The surface that this binder covers is a groove between a helical stretch and an exposed strand near the end of the target, the C-terminal domain of a Tdi1-type immunity protein from a gammaproteobacterial type VI secretion system. The starting design, a 63-residue minibinder, pairs its first strand with the target's strand and rests its helices against nonpolar side chains nearby. Every structure and binding effect described here comes from computation, not measurement.

Target sequence: MFLIHPSKEEINDGLEAWGWLDFSGKEPFAVTAFGDVFFDANDGVYFLDKVSGELEPVCDTKKQLEEILNSADGQDHFLMSELVLLAREHGLILGYGECYEFKILPMLNGEMVFDNLQKMDFKVSLHIAGQIIGQVKDFPEGTQIEEVKLGNS

Starting binder sequence: MKEIEEYIKKVIELFKNGEAEIEFRIRNPDDEDDKPELVDKGELKSMSIPEILLKLAEQMLKQ

Predicted starting complex, target first:
Amino acid sequence: MFLIHPSKEEINDGLEAWGWLDFSGKEPFAVTAFGDVFFDANDGVYFLDKVSGELEPVCDTKKQLEEILNSADGQDHFLMSELVLLAREHGLILGYGECYEFKILPMLNGEMVFDNLQKMDFKVSLHIAGQIIGQVKDFPEGTQIEEVKLGNS
Amino acid sequence: MKEIEEYIKKVIELFKNGEAEIEFRIRNPDDEDDKPELVDKGELKSMSIPEILLKLAEQMLKQ
Repeated sequence: MFLIHPSKEEINDGLEAWGWLDFSGKEPFAVTAFGDVFFDANDGVYFLDKVSGELEPVCDTKKQLEEILNSADGQDHFLMSELVLLAREHGLILGYGECYEFKILPMLNGEMVFDNLQKMDFKVSLHIAGQIIGQVKDFPEGTQIEEVKLGNS
Repeated sequence: MKEIEEYIKKVIELFKNGEAEIEFRIRNPDDEDDKPELVDKGELKSMSIPEILLKLAEQMLKQ
């Protein structure tokens, strides 16, 4: 299974952590096993890619997306199908409300390999990834993280 | 100890409810106060989500 089925409410709740991106006029309709999100809009289909932290245009219609995802290349590119199959072979099976997530996010130089995979509640994954990526993307090259803390603590 | 596990669960619940905010304290390698005479310029340190959750939980425990 390369897709998971959170409610639109759960998706929109987690998107609050992705405030640098513009979701206006974009309606979520599909979520990958890695918690990446497809959106439908008047001008096309968009994809929130948690690896890059980008909201990228994909194609013009949901029907065109179906055709893309019926191809091996589309499944590997958008759904990370090879990693999903590898995770399942090793007994890492998603339960209800879960998605795969990288232990070390790729933006923090984590490798996209099975040893760097875990399971996480989908809302938790979307919130955590958004908060980490949203800040790390703006750090200058060579930045060292000295401390991590909860805000308002 | 078992208290840290309880705080890890609390941190996870805060994220689940959209109530957690992460603050990174960073050091810029060009900061003159932190730049020794011969400095090997570091890249952003890899940090795992489990490590982040543990550090946040430890801070709650210290309070």

Replacements are always in the binder, and residues numbered above 100 always belong to the target. Binder residues 21 to 27 run along target residues 144 to 151, joined by backbone hydrogen bonds. Phe24 sits among Ile132, Gln135, Phe139, Ile145 and Val148. The binder's first helix touches Val124 and Ile128, and its second reaches from Leu105 to Leu150. Each round starts from the best design so far, initially this one.

Round 1 tries E23I/I26E, which is predicted to bind worse. On the binder's strand, Ile23 keeps the backbone bond to Lys149, but its side chain meets Gly151 instead. Glu26 holds Thr143 and loses Phe139, a ring better suited to a nonpolar neighbour. The binder also shifts, breaking the salt bridges from Lys16 to Asp121 and Arg27 to Glu146. Neither replacement can be blamed alone, and neither is kept.

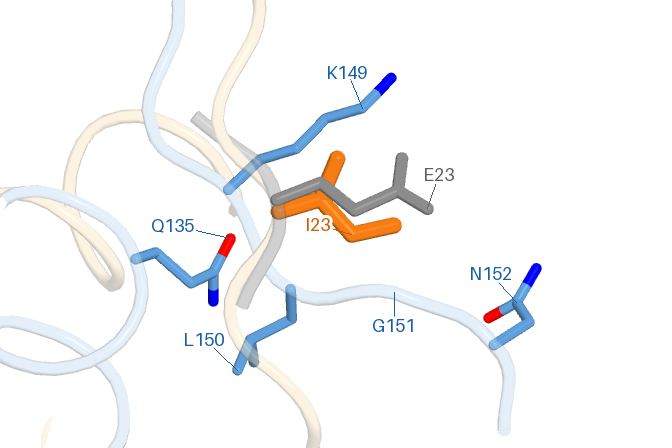
E23I near the target's Lys149 and Gly151, with the old side chain gray, the new one orange and target residues blue. Throughout, dashed lines are the polar contacts of just the one model drawn; the text follows the consensus of the predictions, so the two can differ.

In round 2, F24L/R25M/I26E ranks about level with the starting design, which stays. Leu24 retains most of the phenylalanine's partners but not Phe139. Met25 gives up the salt bridge with Glu147, yet it also removes a positive charge beside Lys149 and touches that lysine instead, so these effects may offset each other. Glu26 now reaches both Phe139 and Thr143, so glutamate can be accommodated here.

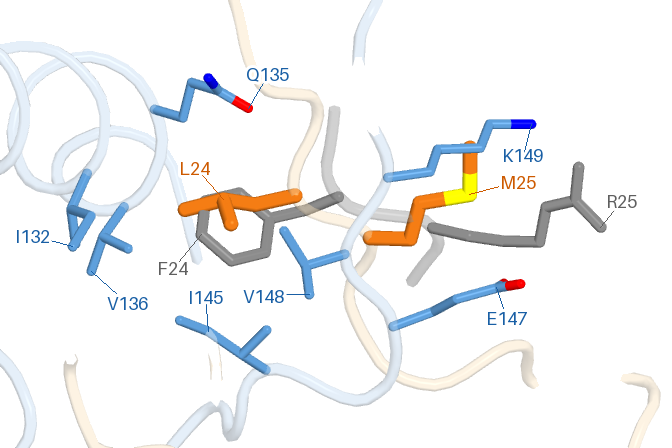
F24L and R25M with the target's Ile132, Ile145, Glu147, Val148 and Lys149.

Round 3 brings F15W/E43D/L56F and a large predicted loss. The model cannot place the variant reliably, so its contacts are unknown. Beforehand, Phe15 in the first helix lies against Ile128, Leu56 in the second covers Val148 through Leu150, and the loop residue Glu43 only grazes Asn109. Enlarging both helical side chains may crowd the interface.

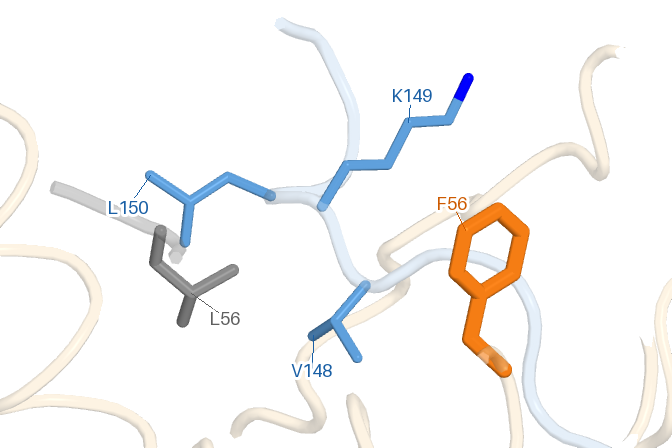
L56F laid onto the earlier design's pose, beside the target's Val148, Lys149 and Leu150.

L14I/E23D, in round 4, ranks far worse, with no dependable binding arrangement. Leu14 in the first helix only brushes Leu150, whereas Glu23 pairs with Lys149 and lies along it. Both replacements are conservative, but aspartate generally suits strands poorly and beta-branched isoleucine suits helices less than leucine does. Either could unsettle the binder's shape.

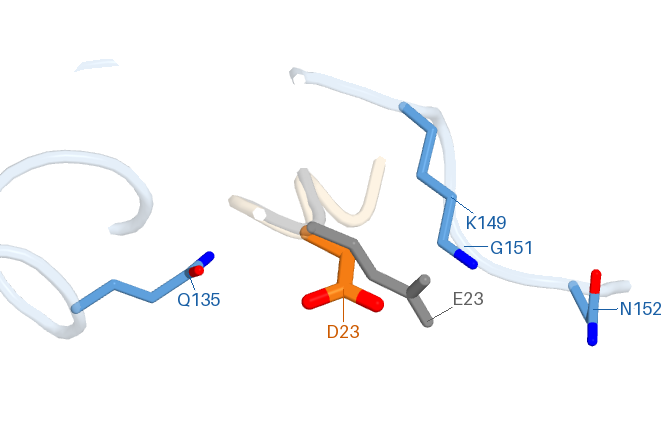
E23D near the target's Gln135, Lys149 and Gly151.

Round 5 tests F24H/L44Y/Q59N, and the calculation strongly disfavors it, finding no convincing placement. Histidine puts a polar ring into the largely nonpolar pocket of Phe24, a plausible cost. However, tyrosine also enlarges a loop residue near Thr143 and Ile145, and asparagine shortens the helical side chain that meets Lys149, so the cause stays open.

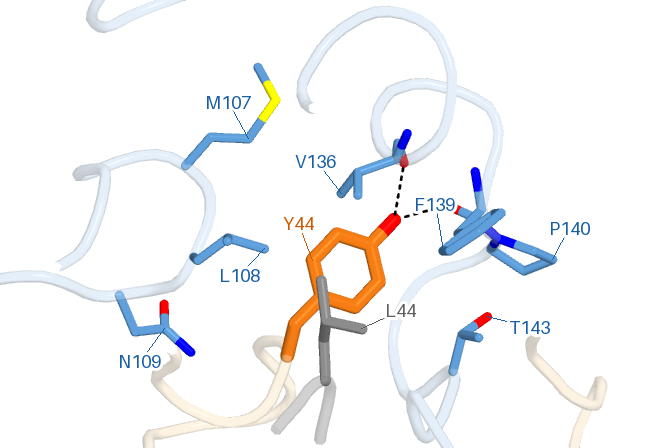
L44Y among the target's Leu108, Val136, Phe139 and Thr143.

For round 6, F15W/I52E is predicted to bind far worse. How it would sit is uncertain. Ile52, in the binder's second helix, normally rests on Ile132, where a carboxylate would probably lose water without finding a partner. Tryptophan again replaces Phe15 beside Ile128, and it too may contribute.

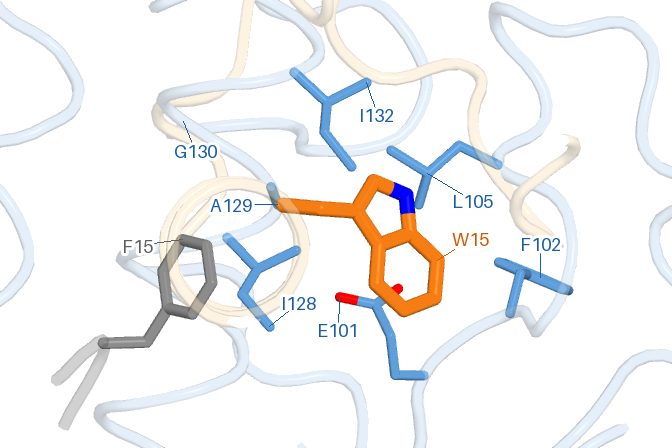
F15W laid onto the earlier design's pose, with the target's Leu105, Ile128 and Ile132.

Round 7, E23I/R25S/Q59D, is predicted to bind better and becomes the best design so far. Ile23, a good strand former, keeps its backbone bond and lies across both Lys149 and Gly151. Ser25 preserves the pairing with Glu146 and Glu147, shedding both the arginine's salt bridge and its likely repulsion from Lys149. Asp59 stays against Lys149 and adds a hydrogen bond to the backbone of Leu150. Relief of charge crowding around the lysine may help, but the credit belongs to the set, particularly since E23I also appears in the loss of round 1.

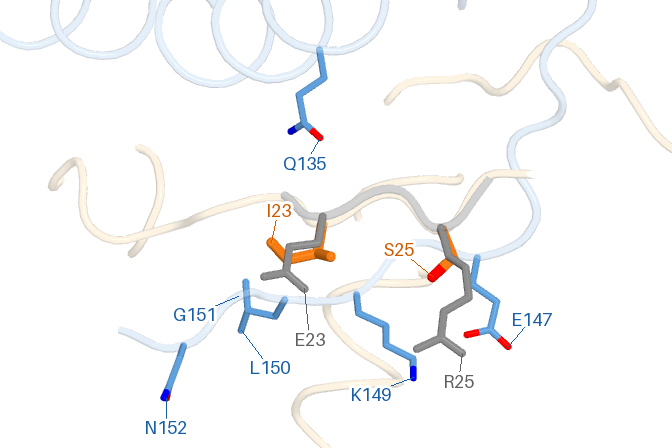
R25S and E23I along the target's Glu147, Lys149 and Gly151.

With F15L/L56D, round 8 gives a large predicted loss and no trustworthy model of the complex. In the best design so far, Phe15 spans Val124, His127 and Ile128, which leucine may cover less fully. Aspartate at 56 would put a charge where leucine meets Val148 and Leu150. Both helices probably lose nonpolar support.

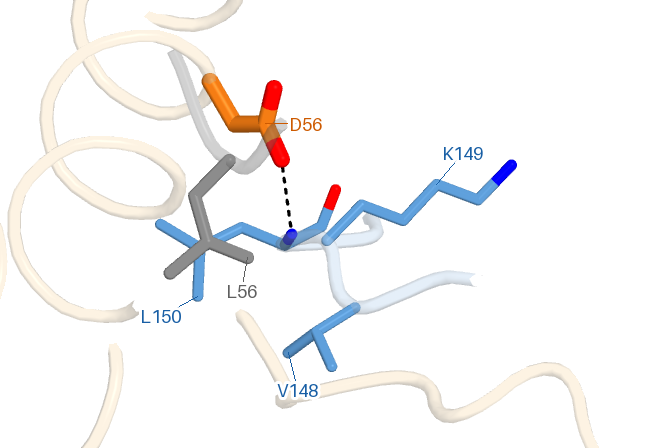
L56D next to the target's Val148, Lys149 and Leu150.

Round 9 introduces I12K/K55P/D59W, which ranks far worse. Lys12 still touches Val124, but Pro55 hardly reaches Val148, the lysine's former partner. Trp59 leans on Leu150, giving up the aspartate's hydrogen bond and its contact with Lys149. Elsewhere, Ile26 loses Ile145 and Ser46 loses its bond to Leu108. Proline lacks a backbone NH and may well distort the second helix.

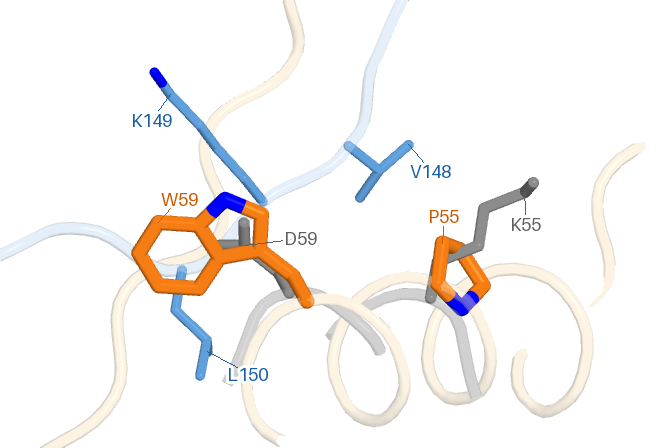
D59W and K55P facing the target's Val148, Lys149 and Leu150.

F15N/I23N/N28W follows in round 10 and is predicted to be very harmful. Asn15 retreats to faint contact with His127 and Gln131, while Asn23 keeps only the backbone bond to Lys149. The binder moves and Lys16 leaves Asp121, although Lys9 takes up a salt bridge there. Trp28 gains Phe139, Pro140 and Thr143 from its loop, apparently too little to offset the lost nonpolar contact at 15 and 23.

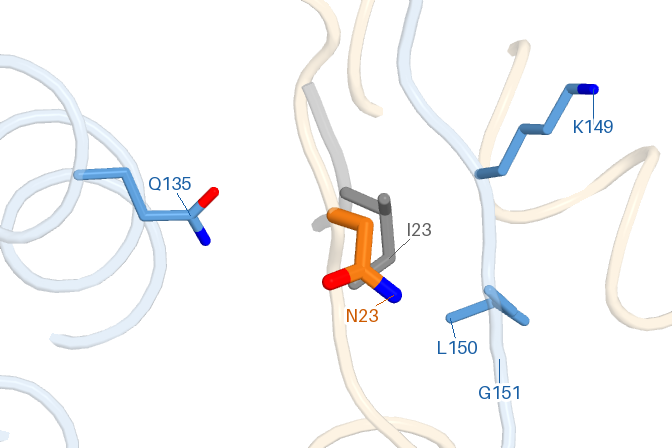
I23N beside the target's Lys149, Leu150 and Gly151.

Round 11 tries F24Q/L44E, and predicted binding falls sharply, leaving the binder's position unresolved. Glutamine brings an amide into the pocket lined by Ile132, Phe139, Ile145 and Val148, and glutamate charges a loop position that touches Gln144. Together with rounds 2 and 5, this suggests that position 24 needs to be nonpolar, though it never changes alone.

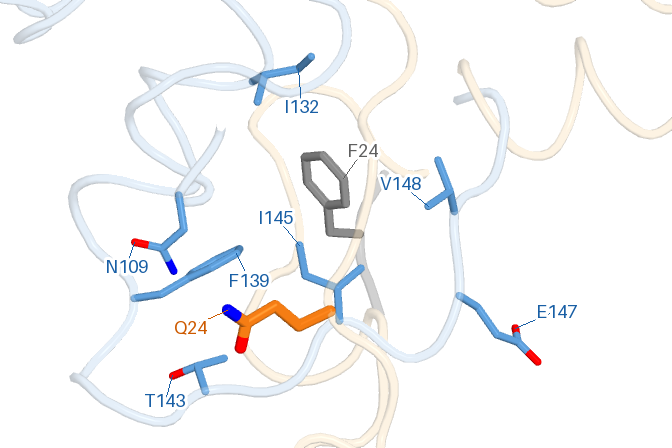
F24Q laid onto the earlier design's pose, among the target's Ile132, Phe139, Ile145 and Val148.

In round 12, A20P/I52L/D59L is heavily disfavored by the calculation, which settles on no reliable complex. Ala20 bonds to Gln131 through its backbone at the start of the binder's strand, a geometry that proline could disturb. Leu52 changes the shape presented to Ile132, and Leu59 cannot make the aspartate's hydrogen bond to Leu150.

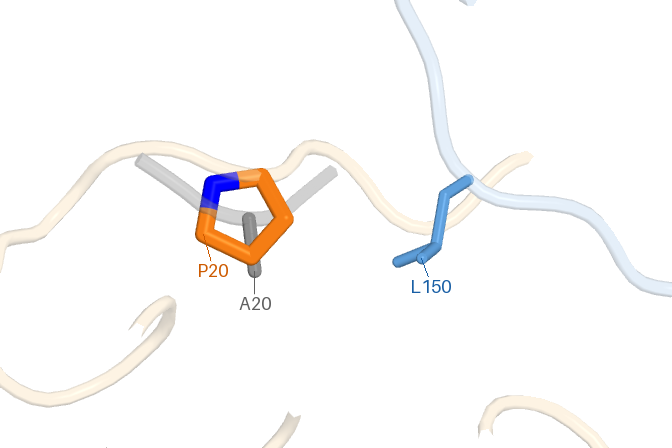
A20P shown with the target's Leu150.

Round 13 makes E21I/L56M, a predicted gain that is carried forward as the best design so far. Glu21 offers only a backbone bond to Gly151; isoleucine keeps it and also lies against Gly151, Asn152 and Ser153, extending contact to the target's end. Met56 narrows the leucine's contacts to Leu150, which the binder's Leu14 now also meets. The added strand contact is an attractive explanation, but flexible methionine may also let the helices settle better.

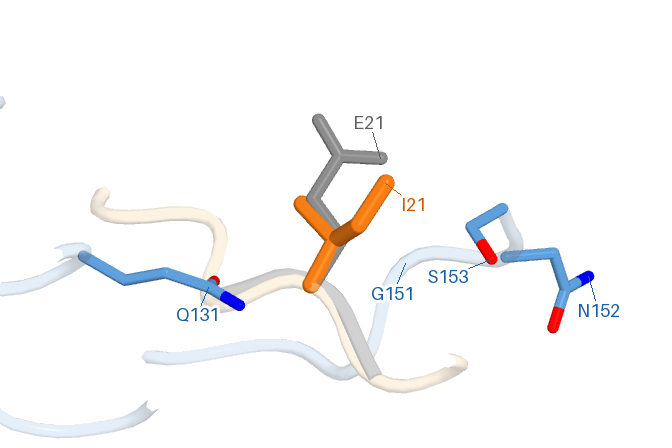
E21I alongside the target's Gly151, Asn152 and Ser153.

K16R/L38F, in round 14, is predicted to be harmless but no help, and is not kept. Arg16 preserves the first helix's salt bridge with Asp121, backbone bond to Lys123 and contact with Val124, while bringing its charge close to Lys123. Either basic residue seems to serve. Leu38 only skims Glu141 from its loop, and phenylalanine finds no lasting partner.

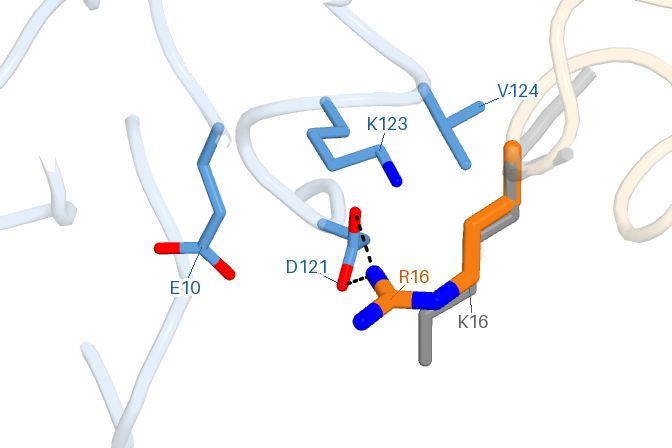
K16R with the target's Asp121, Lys123 and Val124.

Round 15 combines I12K/E43N/S48F and ranks far worse. Lys12 still meets Val124, Asn43 remains peripheral, and Phe48 increases loop contact with Lys103 and Ile104. Meanwhile, Leu44 loses Leu108 and Thr143, and Ile49 loses Glu101, perhaps because the larger ring displaces the loop. I12K also features in round 9, so a charge beside Val124 is another suspect.

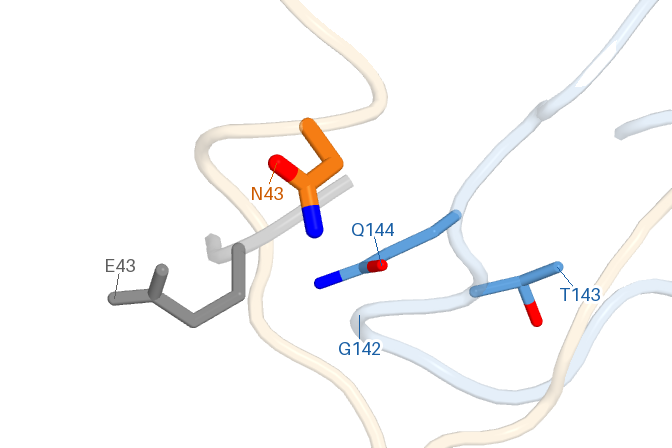
E43N near the target's Gly142, Thr143 and Gln144, with the old binder laid onto the new pose.

L38F/S46N leaves the ranking essentially unchanged in round 16, and the best design so far stands. Phe38 just brushes Gln144. Asn46 trades the serine's contact with Ile104 for a light touch on Ile104, Leu108 and Asn109, while Arg27 gains a hydrogen bond to Gln144. These loop positions appear to contribute little.

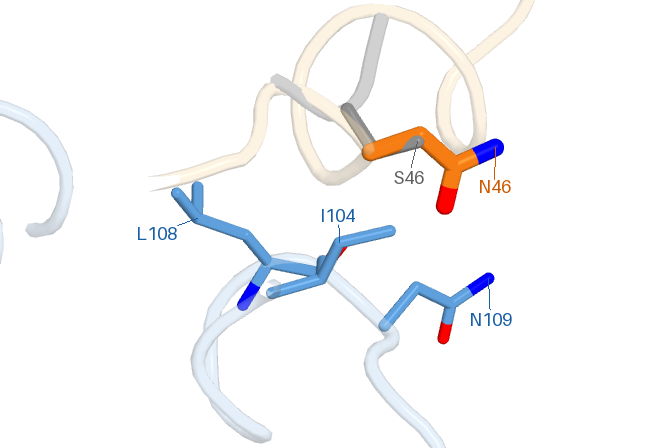
S46N beside the target's Ile104, Leu108 and Asn109.

Round 17 tests F24L/I26V, which is predicted to bind about equally well and is not adopted. Leu24 loses Ile132 but holds Gln135, Phe139, Ile145 and Val148. Val26 keeps Phe139 and Thr143 and adds Gln144 and Ile145. Smaller nonpolar side chains seem able to share this surface adequately.

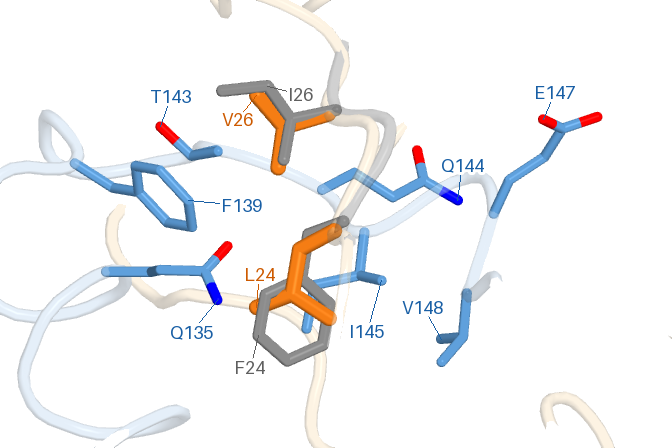
F24L and I26V with the target's Gln135, Phe139, Thr143, Ile145 and Val148.

The best design overall is that of round 13, carrying E21I/E23I/R25S/L56M/Q59D. It ranks far better than the start, and its interface is predicted with confidence.

Final binder sequence: MKEIEEYIKKVIELFKNGEAIIIFSIRNPDDEDDKPELVDKGELKSMSIPEILLKMAEDMLKQ

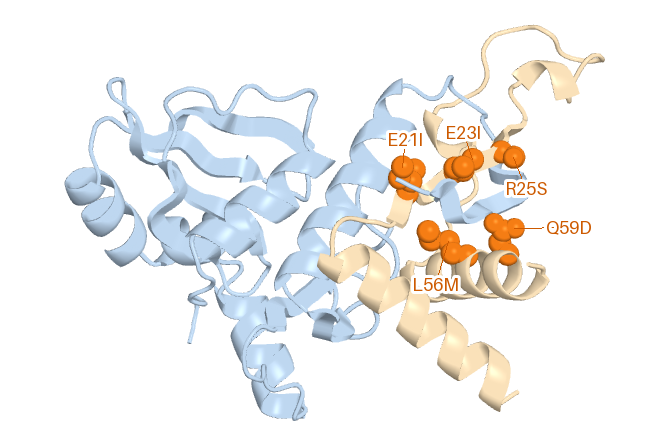
The whole final complex, with the target pale blue, the binder pale orange and the side chains that differ from the start as orange spheres.

Since replacements always come in groups, what this target wants at any single position is an inference. The predictions favor a binder strand paired from Gln144 to Gly151, with isoleucines at 21 and 23 covering the target's last residues. Position 24 calls for a nonpolar side chain, phenylalanine or leucine, in the pocket around Ile145 and Val148. Position 26 is more tolerant, and serine suffices at 25, where the backbone bonds appear to matter more than a salt bridge. Arg27 supplies a partner for Glu146.

On the helices, the calculations favor keeping Ile12 and Phe15 against Val124 and Ile128, a basic residue at 16 for Asp121, and isoleucines at 49 and 52 against Leu105 and Ile132. Methionine or leucine at 56 suits Leu150, and aspartate at 59 can bond to its backbone beside Lys149. They disfavor designs with polar or charged side chains at 12, 15, 24, 52 or 56, larger rings at 15 or 56, aspartate or asparagine at 23, or proline at 20 or 55. Added bulk in the loops brings no predicted benefit in the combinations tried.